# Tuning a nanobody against cytochrome c551

The target is cytochrome c551 from Thermoactinomycetaceae, and the binder is a 114-residue nanobody.

Target sequence: MRKGWGFAAGVLLLLAACAPQQGQEQNSEPASPKTVYNNNCASCHGGNLEGGAGPSLKKVGNRYSAKDIEQVIQNGKGQMPAQNQLSDQERSKLASWLAEKK

Starting design: QVQLVESGGGLVQAGGSLRLSCAASGSVSSFLVTGWYRQAPGKQRELVAAINREGKTYYADSVKGRFTLSRDNAKNTVYLQMNSLKPEDTAVYYCNVVYRRNYWGQGTQVTVSS

Here is the predicted structure of the unmutated complex.
């Protein structure tokens, strides 16, 4: 009978199961808005939003909506260069986070 | 238009020190911000330290008390003194200038062995 032949093939499949995920090296977690702020904004606006080369952002949500802030980040304003290195998701989350500062 | 030449990277044992230099074409006092970023393998680039036109400094929490940024206007050079180095500080360090736009150096490798 040829049944033992088929079982040997089945054993090979189990060995392959240990390998399938090895092709994915993931550093895919999105950065928090605070981290995005620290890496892209704090040099000008301060580590605590207090200002410096750029104005204070501590109360920016009192004067600007999230949409307004997003446009400033995307396009720049005056001496502030556009922040084109940010993804759409990073920009949107950062703008919403800043809009909460009242 | 702004050219940045970085130096001072290398291999150092944990607990040791390095001083990075960034020589700029143009007056360092005229730049809106000059700073240092770093990028470790598999991580996003992060701001390490910055100094603005008025001399106000910013430091990332991970380096406060260990790293000191200074500016020599006569030499048009910005320095990053890195003390008490840890293996976690291993990265390529980039000089950055904001002057109408962002300017970047080519990077200098810092490797901290345990």
């Amino acid at each position: 009978m040829r049944k033992g032949w088929g079982f040997a093939a089945g054993v090979l499949l189990l060995l392959a199961a240990c390998a399938p995920q090895q092709g994915q090296e993931q550093n895919s977690e999105p950065a928090s808005p605070k981290t995005v702020y620290n890496n892209n904004c704090a040099s000008c606006h301060g580590g605590n939003l207090e200002g410096g080369a750029g104005p204070s952002l501590k109360k920016v949500g009192n004067r600007y909506s999230a949409k307004d802030i997003e446009q400033v980040i995307q396009n720049g304003k005056g001496q502030m260069p556009a922040q084109n290195q940010l993804s759409d998701q990073e920009r949107s989350k950062l703008a919403s986070w800043l809009a909460e500062k009242k | 238009q702004v050219q940045l030449v970085e130096s001072g990277g290398g291999l150092v044992q944990a607990g040791g020190s390095l001083r990075l230099s960034c020589a700029a074409s143009g007056s360092v006092s005229s730049f809106l911000v000059t700073g240092w970023y770093r990028q470790a393998p598999g991580k996003q680039r992060e701001l390490v330290a910055a100094i603005n036109r008025e001399g106000k400094t910013y430091y990332a929490d991970s380096v406060k008390g260990r790293f000191t940024l200074s500016r020599d206007n006569a030499k048009n050079t910005v320095y990053l003194q890195m003390n008490s180095l840890k293996p976690e500080d291993t990265a390529v360090y980039y000089c950055n200038v904001v002057y109408r736009r962002n300017y970047w150096g080519q990077g200098t490798q810092v490797t901290v062995s345990s």

Residues are numbered sequentially along each chain, without an antibody numbering scheme. Every structure here, and every gain, loss or tie, is a computational estimate rather than a measurement.

The starting design sits against a short target helix and its neighboring loops. In CDR1, Leu32 rests on target Ala53, and Val33 on target Ser43 and Cys44. Framework Leu47 hydrogen-bonds with target Asn39 through a backbone contact and, like CDR2's Ala50, packs against Ser43. Also in CDR2, Lys56 forms a salt bridge with target Glu50, and Tyr58 covers target Ala42 and Gly47. CDR3's Val98 leans on target Pro81.

Each step substitutes binder residues in the baseline, the best design so far.

Step 1. For the Tyr58Thr variant, the predicted binding affinity improves. The smaller CDR2 side chain keeps the contact with target Ala42 and gives up Gly47. No new contact explains the gain, though the bulky ring may have been an awkward fit beside that loop. Thr58 joins the baseline.

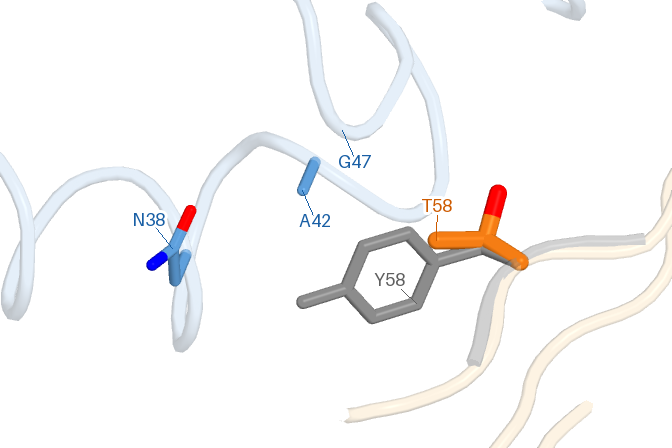
Tyr58Thr near target Asn38, Ala42 and Gly47, with the old side chain in gray, the new one in orange and target residues in blue. Each close-up shows one of several predicted models, with close polar atoms joined by dashes; some don't hold up in repeat predictions, and the text doesn't count them.

Step 2. Binding-wise, the variant with Val33Ala and Asn102Gln is predicted to be impaired. Val33 packs against target Ser43 and Cys44, while Asn102 in CDR3 only grazes target Pro81. The variant has no reliable docking position, and this step cannot separate the two effects. The baseline stands.

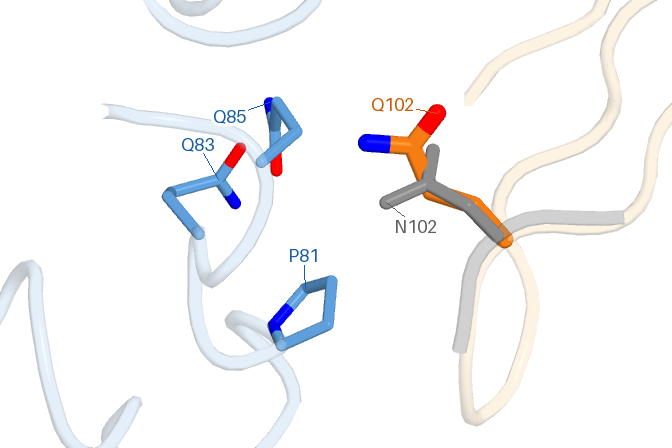
Asn102Gln, laid onto the earlier design's pose, with target Pro81, Gln83 and Gln85.

Step 3. As far as binding the target goes, Asn96Ile is computed to be detrimental. Asn96, at the base of CDR3, has no consistent target contact, yet isoleucine here leaves the docking uncertain. The contacts offer no explanation, and Asn96 stays.

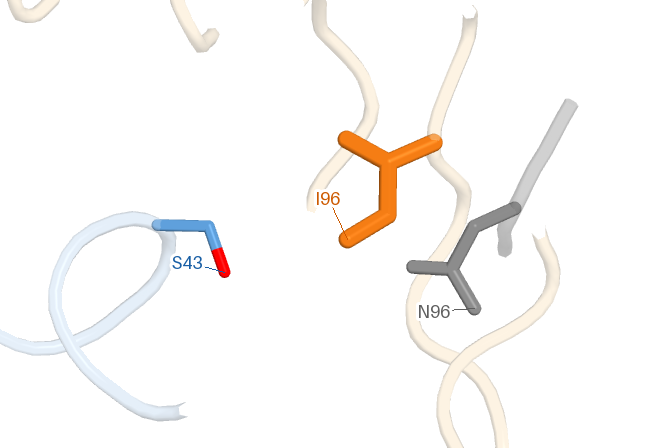
Asn96Ile near target Ser43.

Step 4. With Leu32Glu and Asn102Leu, the predicted affinity holds about steady. The nanobody docks differently: position 32 trades target Ala53 for Pro81, and position 102 moves from the edge of Pro81 onto target Asn39. The new arrangement brings no clear advantage, so neither substitution is kept.

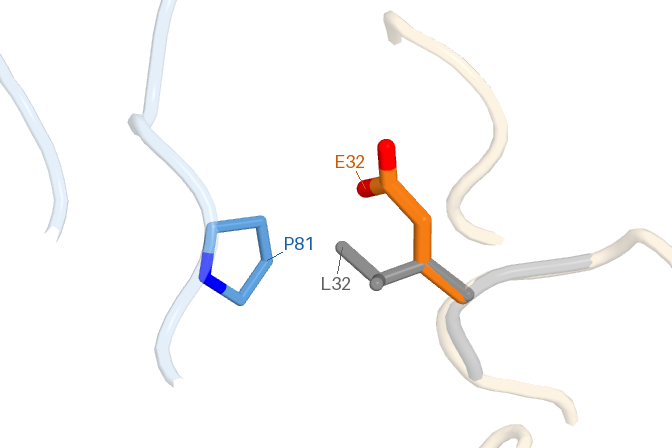
Leu32Glu by target Pro81, with the old binder laid onto the new pose.

Step 5. Binding-wise, Val33Ala alone leaves the design impaired in the prediction, with no dependable pose. Alanine lacks the branches that valine lays against target Ser43 and Cys44, and this baseline seems to need that packing. The same loss could account for step 2. Val33 remains.

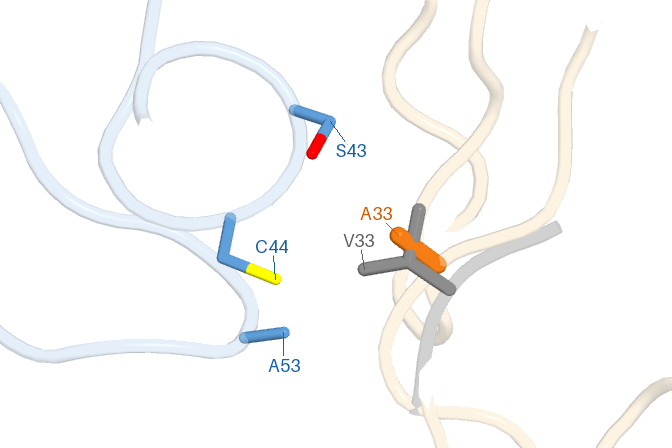
Val33Ala with target Ser43, Cys44 and Ala53.

Step 6. Combining Val33Ala, Thr58Asn and Asn96Ile is predicted to be strongly detrimental to binding. The positions that pack on target Ser43, Cys44 and Ala42 change together, and no convincing complex emerges. Val33Ala and Asn96Ile each hurt this baseline alone, so Thr58Asn cannot be judged here. All are dropped.

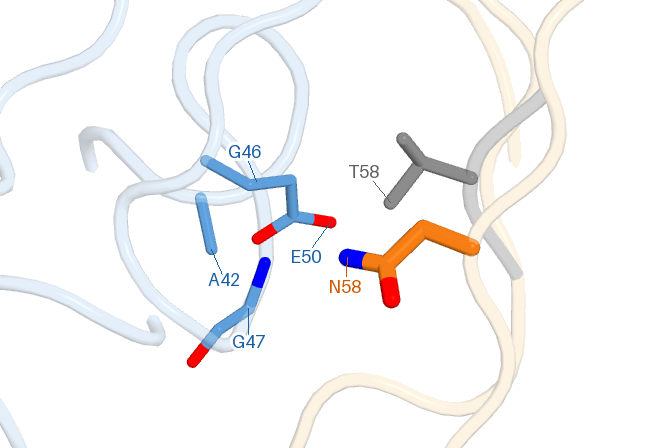
Thr58Asn with target Ala42, Gly46, Gly47 and Glu50.

Step 7. For the Val33His variant, the modelled affinity declines sharply. The docking is again uncertain. Histidine's ring is larger and more polar than valine, and it probably fits poorly in the space against target Ser43 and Cys44. The baseline is unchanged.

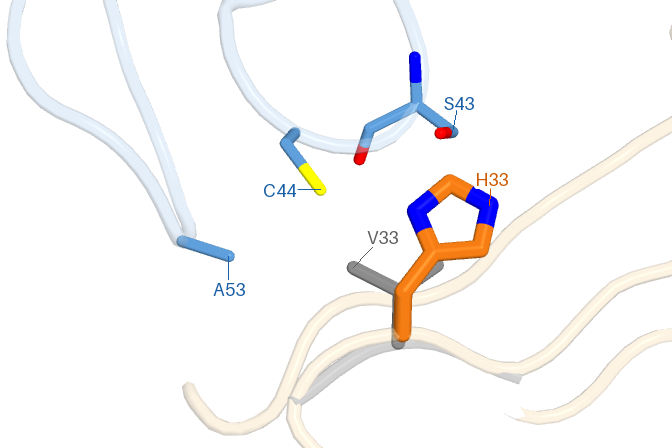
Val33His, laid onto the earlier design's pose, with target Ser43, Cys44 and Ala53.

Step 8. Binding-wise, the Asn102Val variant is predicted to be severely impaired, and it finds no trustworthy pose. Asparagine's faint contact with target Pro81 does not explain so large a drop. Valine branches close to the backbone and might disturb the shape of CDR3, but that is a guess. Asn102 stays.

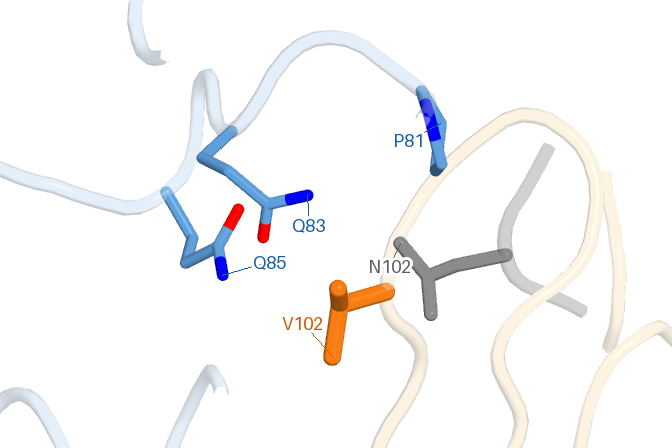
Asn102Val with target Pro81, Gln83 and Gln85.

Step 9. As far as predicted binding goes, Val33Ala, Asn52Ser and Asn102Gln together are beneficial. The pose shifts. Ala33 keeps target Ser43 but loses Cys44. In CDR2, Ser52 settles on target Ala53, where asparagine only brushed Gly52 and Ala53. Gln102 leaves target Pro81 behind and hydrogen-bonds to Asn40 and the backbone of Asn39. Elsewhere, binder Tyr37 bonds to the backbone of target Asn38, binder Gln44 meets target Thr35, and Thr58 bonds to target Glu50. The price is Lys56's salt bridge, Leu47's hydrogen bond and Leu32's packing on Ala53. Only Asn52Ser separates this variant from step 2, so the smaller serine appears to let the combination seat itself. All three enter the baseline.

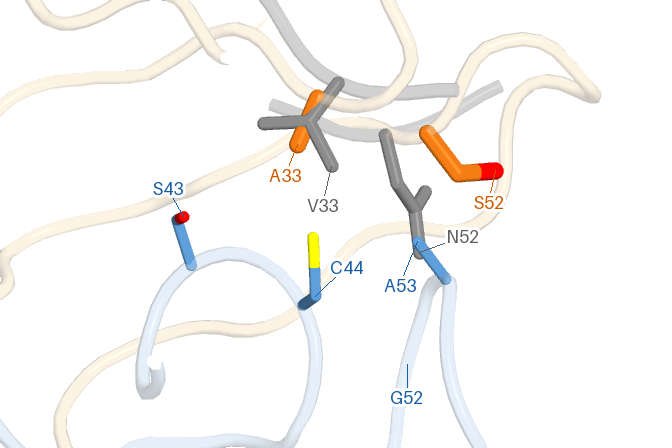
Val33Ala and Asn52Ser with target Ser43, Cys44, Gly52 and Ala53.

Step 10. For the Tyr99Ile variant, the computed affinity declines. Both side chains only skim target Pro81, but Gln102 loses its hydrogen bond to target Asn40. The tyrosine may help hold CDR3 in position, so that its effect is indirect. Tyr99 is retained.

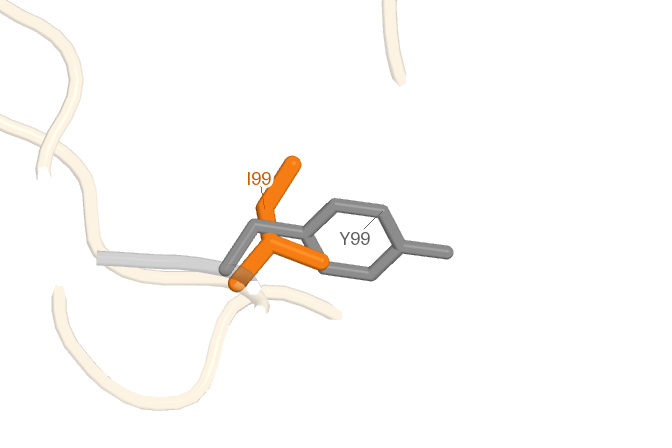
Tyr99Ile, with no target residue close enough to be drawn.

Step 11. Binding-wise, the variant with Ala33Ser and Thr58Asn is predicted to be improved. Ser33 still packs on target Ser43 and adds a hydrogen bond to its backbone. Asn58 keeps the bond to target Glu50 and also reaches the backbone of Gly51. Both plausibly help by pairing with exposed backbone, though their shares are unknown. Both carry forward.

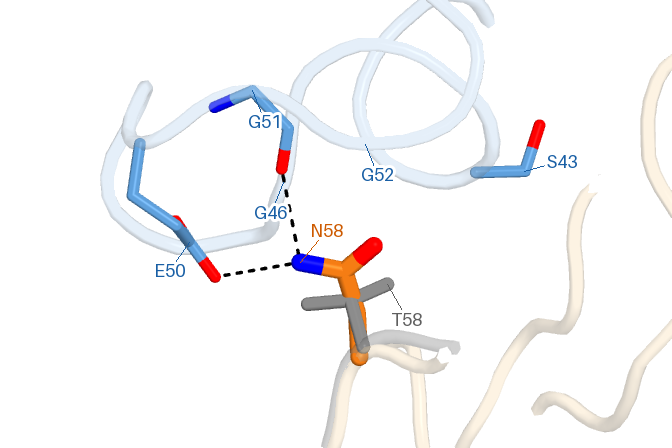
Thr58Asn with target Ser43, Gly46, Glu50, Gly51 and Gly52.

Step 12. As far as binding goes, Ser52Val is expected to be highly detrimental. Serine sits against target Ala53, whereas the valine variant has no reliable pose. Together with the asparagine result, this suggests there is little room beside the target's Gly52 and Ala53. Ser52 stays.

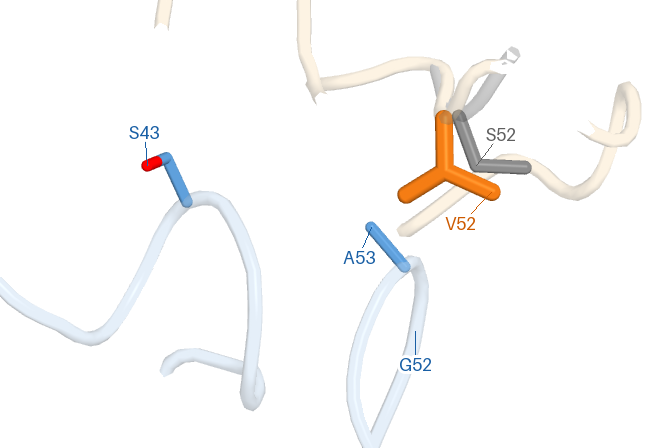
Ser52Val, laid onto the earlier design's pose, with target Ser43, Gly52 and Ala53.

Step 13. For Asn96Ile on the current baseline, the predicted affinity improves. Either residue makes only glancing contact with target Ser43, and the differences lie elsewhere. Gln102 gains a hydrogen bond to Ser43, Tyr37 gains packing on target Asn38, and Ser33 and Tyr37 stop packing on Ser43. The same substitution hurt in step 3, so its value apparently depends on the surrounding residues and pose. Ile96 is adopted.

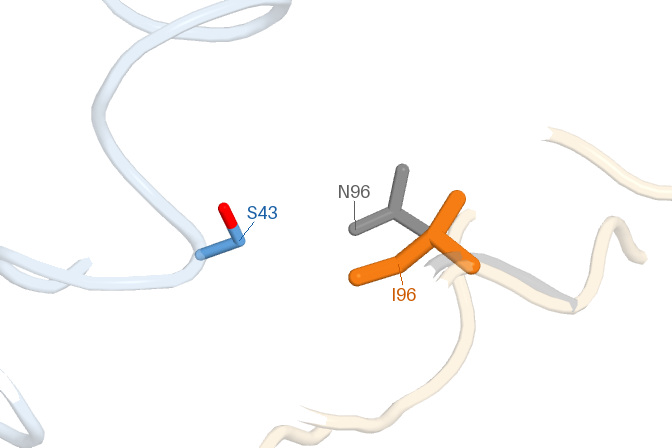
Asn96Ile beside target Ser43.

Step 14. Binding-wise, the variant with Leu32Ala and Arg100Pro is modelled as impaired. Leu32 by now packs on target Gln79 and Pro81, while alanine merely grazes target Ala53. Position 100 in CDR3 stays at the fringe of Pro81, and binder Arg53 loses its hydrogen bond to Gln79. Lost packing or a stiffer CDR3 could be responsible. Neither substitution is kept.

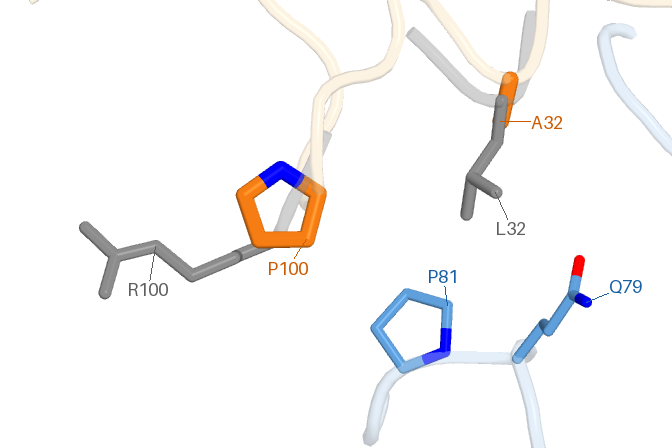
Leu32Ala and Arg100Pro with target Gln79 and Pro81.

Step 15. As far as binding the target goes, Ser33Asn is predicted to be detrimental. Asparagine preserves the bond to the backbone of target Ser43 and even adds packing on Cys44 and Ala53, so the contacts alone do not explain the decline. The larger amide may crowd the site. Ser33 remains.

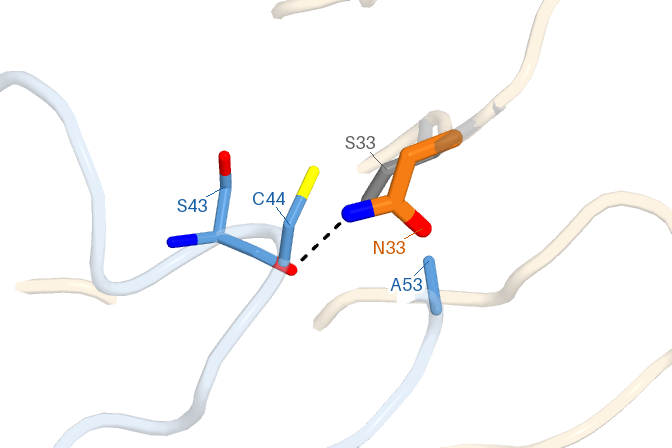
Ser33Asn with target Ser43, Cys44 and Ala53.

Step 16. For the Leu32Glu variant, the expected affinity declines. Leucine's packing on target Gln79 and Pro81 gives way to faint contacts with Ala53 and Gln79. In this pose, a nonpolar side chain probably suits the proline ring better than a charged one. The tie in step 4 involved another pose and a second substitution. Leu32 stays.

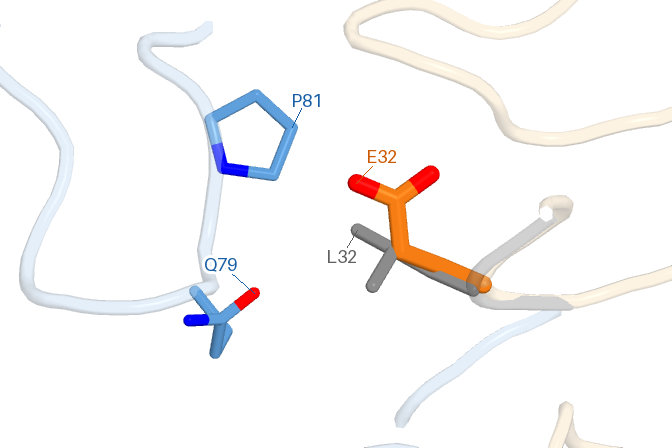
Leu32Glu with target Gln79 and Pro81.

Step 17. Binding-wise, the variant with Ser52Arg, Asn58Leu and Val98Gly is predicted to be badly impaired, with no credible docking. Arginine brings bulk to the snug spot by target Ala53, leucine cannot reproduce the side-chain bonds to target Glu50 and Gly51, and glycine removes Val98's packing on target Cys44. Any of these could contribute, and the baseline stands.

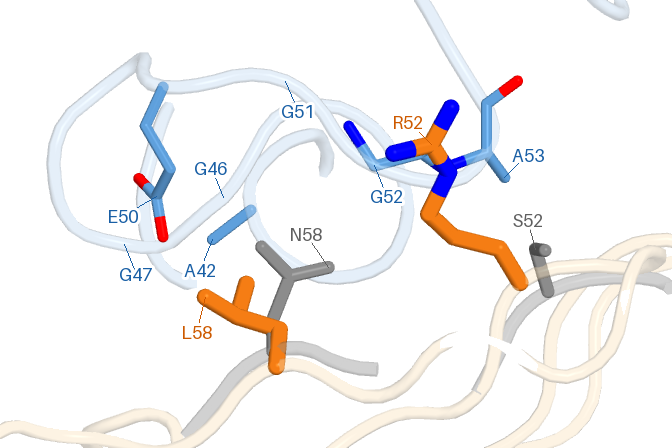
Asn58Leu and Ser52Arg, laid onto the earlier design's pose, with target residues including Glu50, Gly51, Gly52 and Ala53.

The best design is the one from step 13, carrying Val33Ser, Asn52Ser, Tyr58Asn, Asn96Ile and Asn102Gln. It is predicted to bind far better than the start, and its interface is modelled with confidence.

Final design: QVQLVESGGGLVQAGGSLRLSCAASGSVSSFLSTGWYRQAPGKQRELVAAISREGKTNYADSVKGRFTLSRDNAKNTVYLQMNSLKPEDTAVYYCIVVYRRQYWGQGTQVTVSS

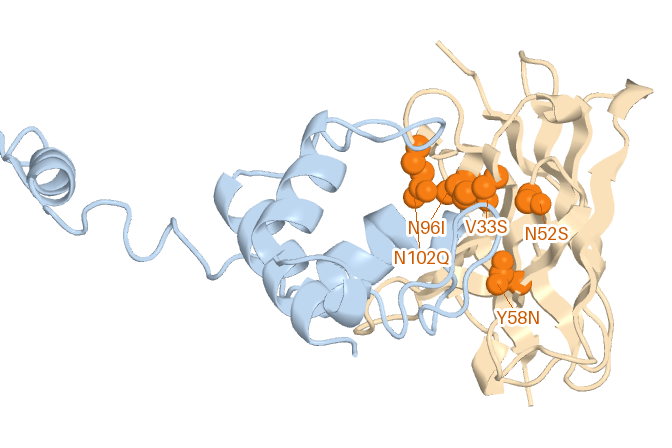
The whole final complex, with the target in pale blue, the binder in pale orange and side chains that differ from the start as orange spheres.

So what does this target want? The predictions favor compact polar side chains that meet its exposed backbone. On the binder, that means serine at 33 for the backbone of target Ser43, a small serine at 52 against target Ala53, and asparagine at 58 for target Glu50 and Gly51. Glutamine at 102 bonds to target Ser43 and the backbone of Asn39.

Nonpolar packing surrounds these bonds: binder Leu32 on target Gln79 and Pro81, Val98 on Cys44, Leu47 on Ala42 and Ser43, and Ala50 on Ser43. Binder Tyr37, Gln44 and Arg53 add hydrogen bonds to target Asn38, Thr35 and Gln79, respectively, and Lys56 rests on target Gly52, though none of these binder residues was varied. Tyr99 and Ile96 seem to help indirectly, the isoleucine only in the shifted pose.

The predictions argue against histidine or asparagine at 33, anything bulkier than serine at 52, glutamate at 32 in the final pose, and, in the original pose, valine at 102. They also favor judging each substitution in context, since one that hurts an early baseline can help a later one.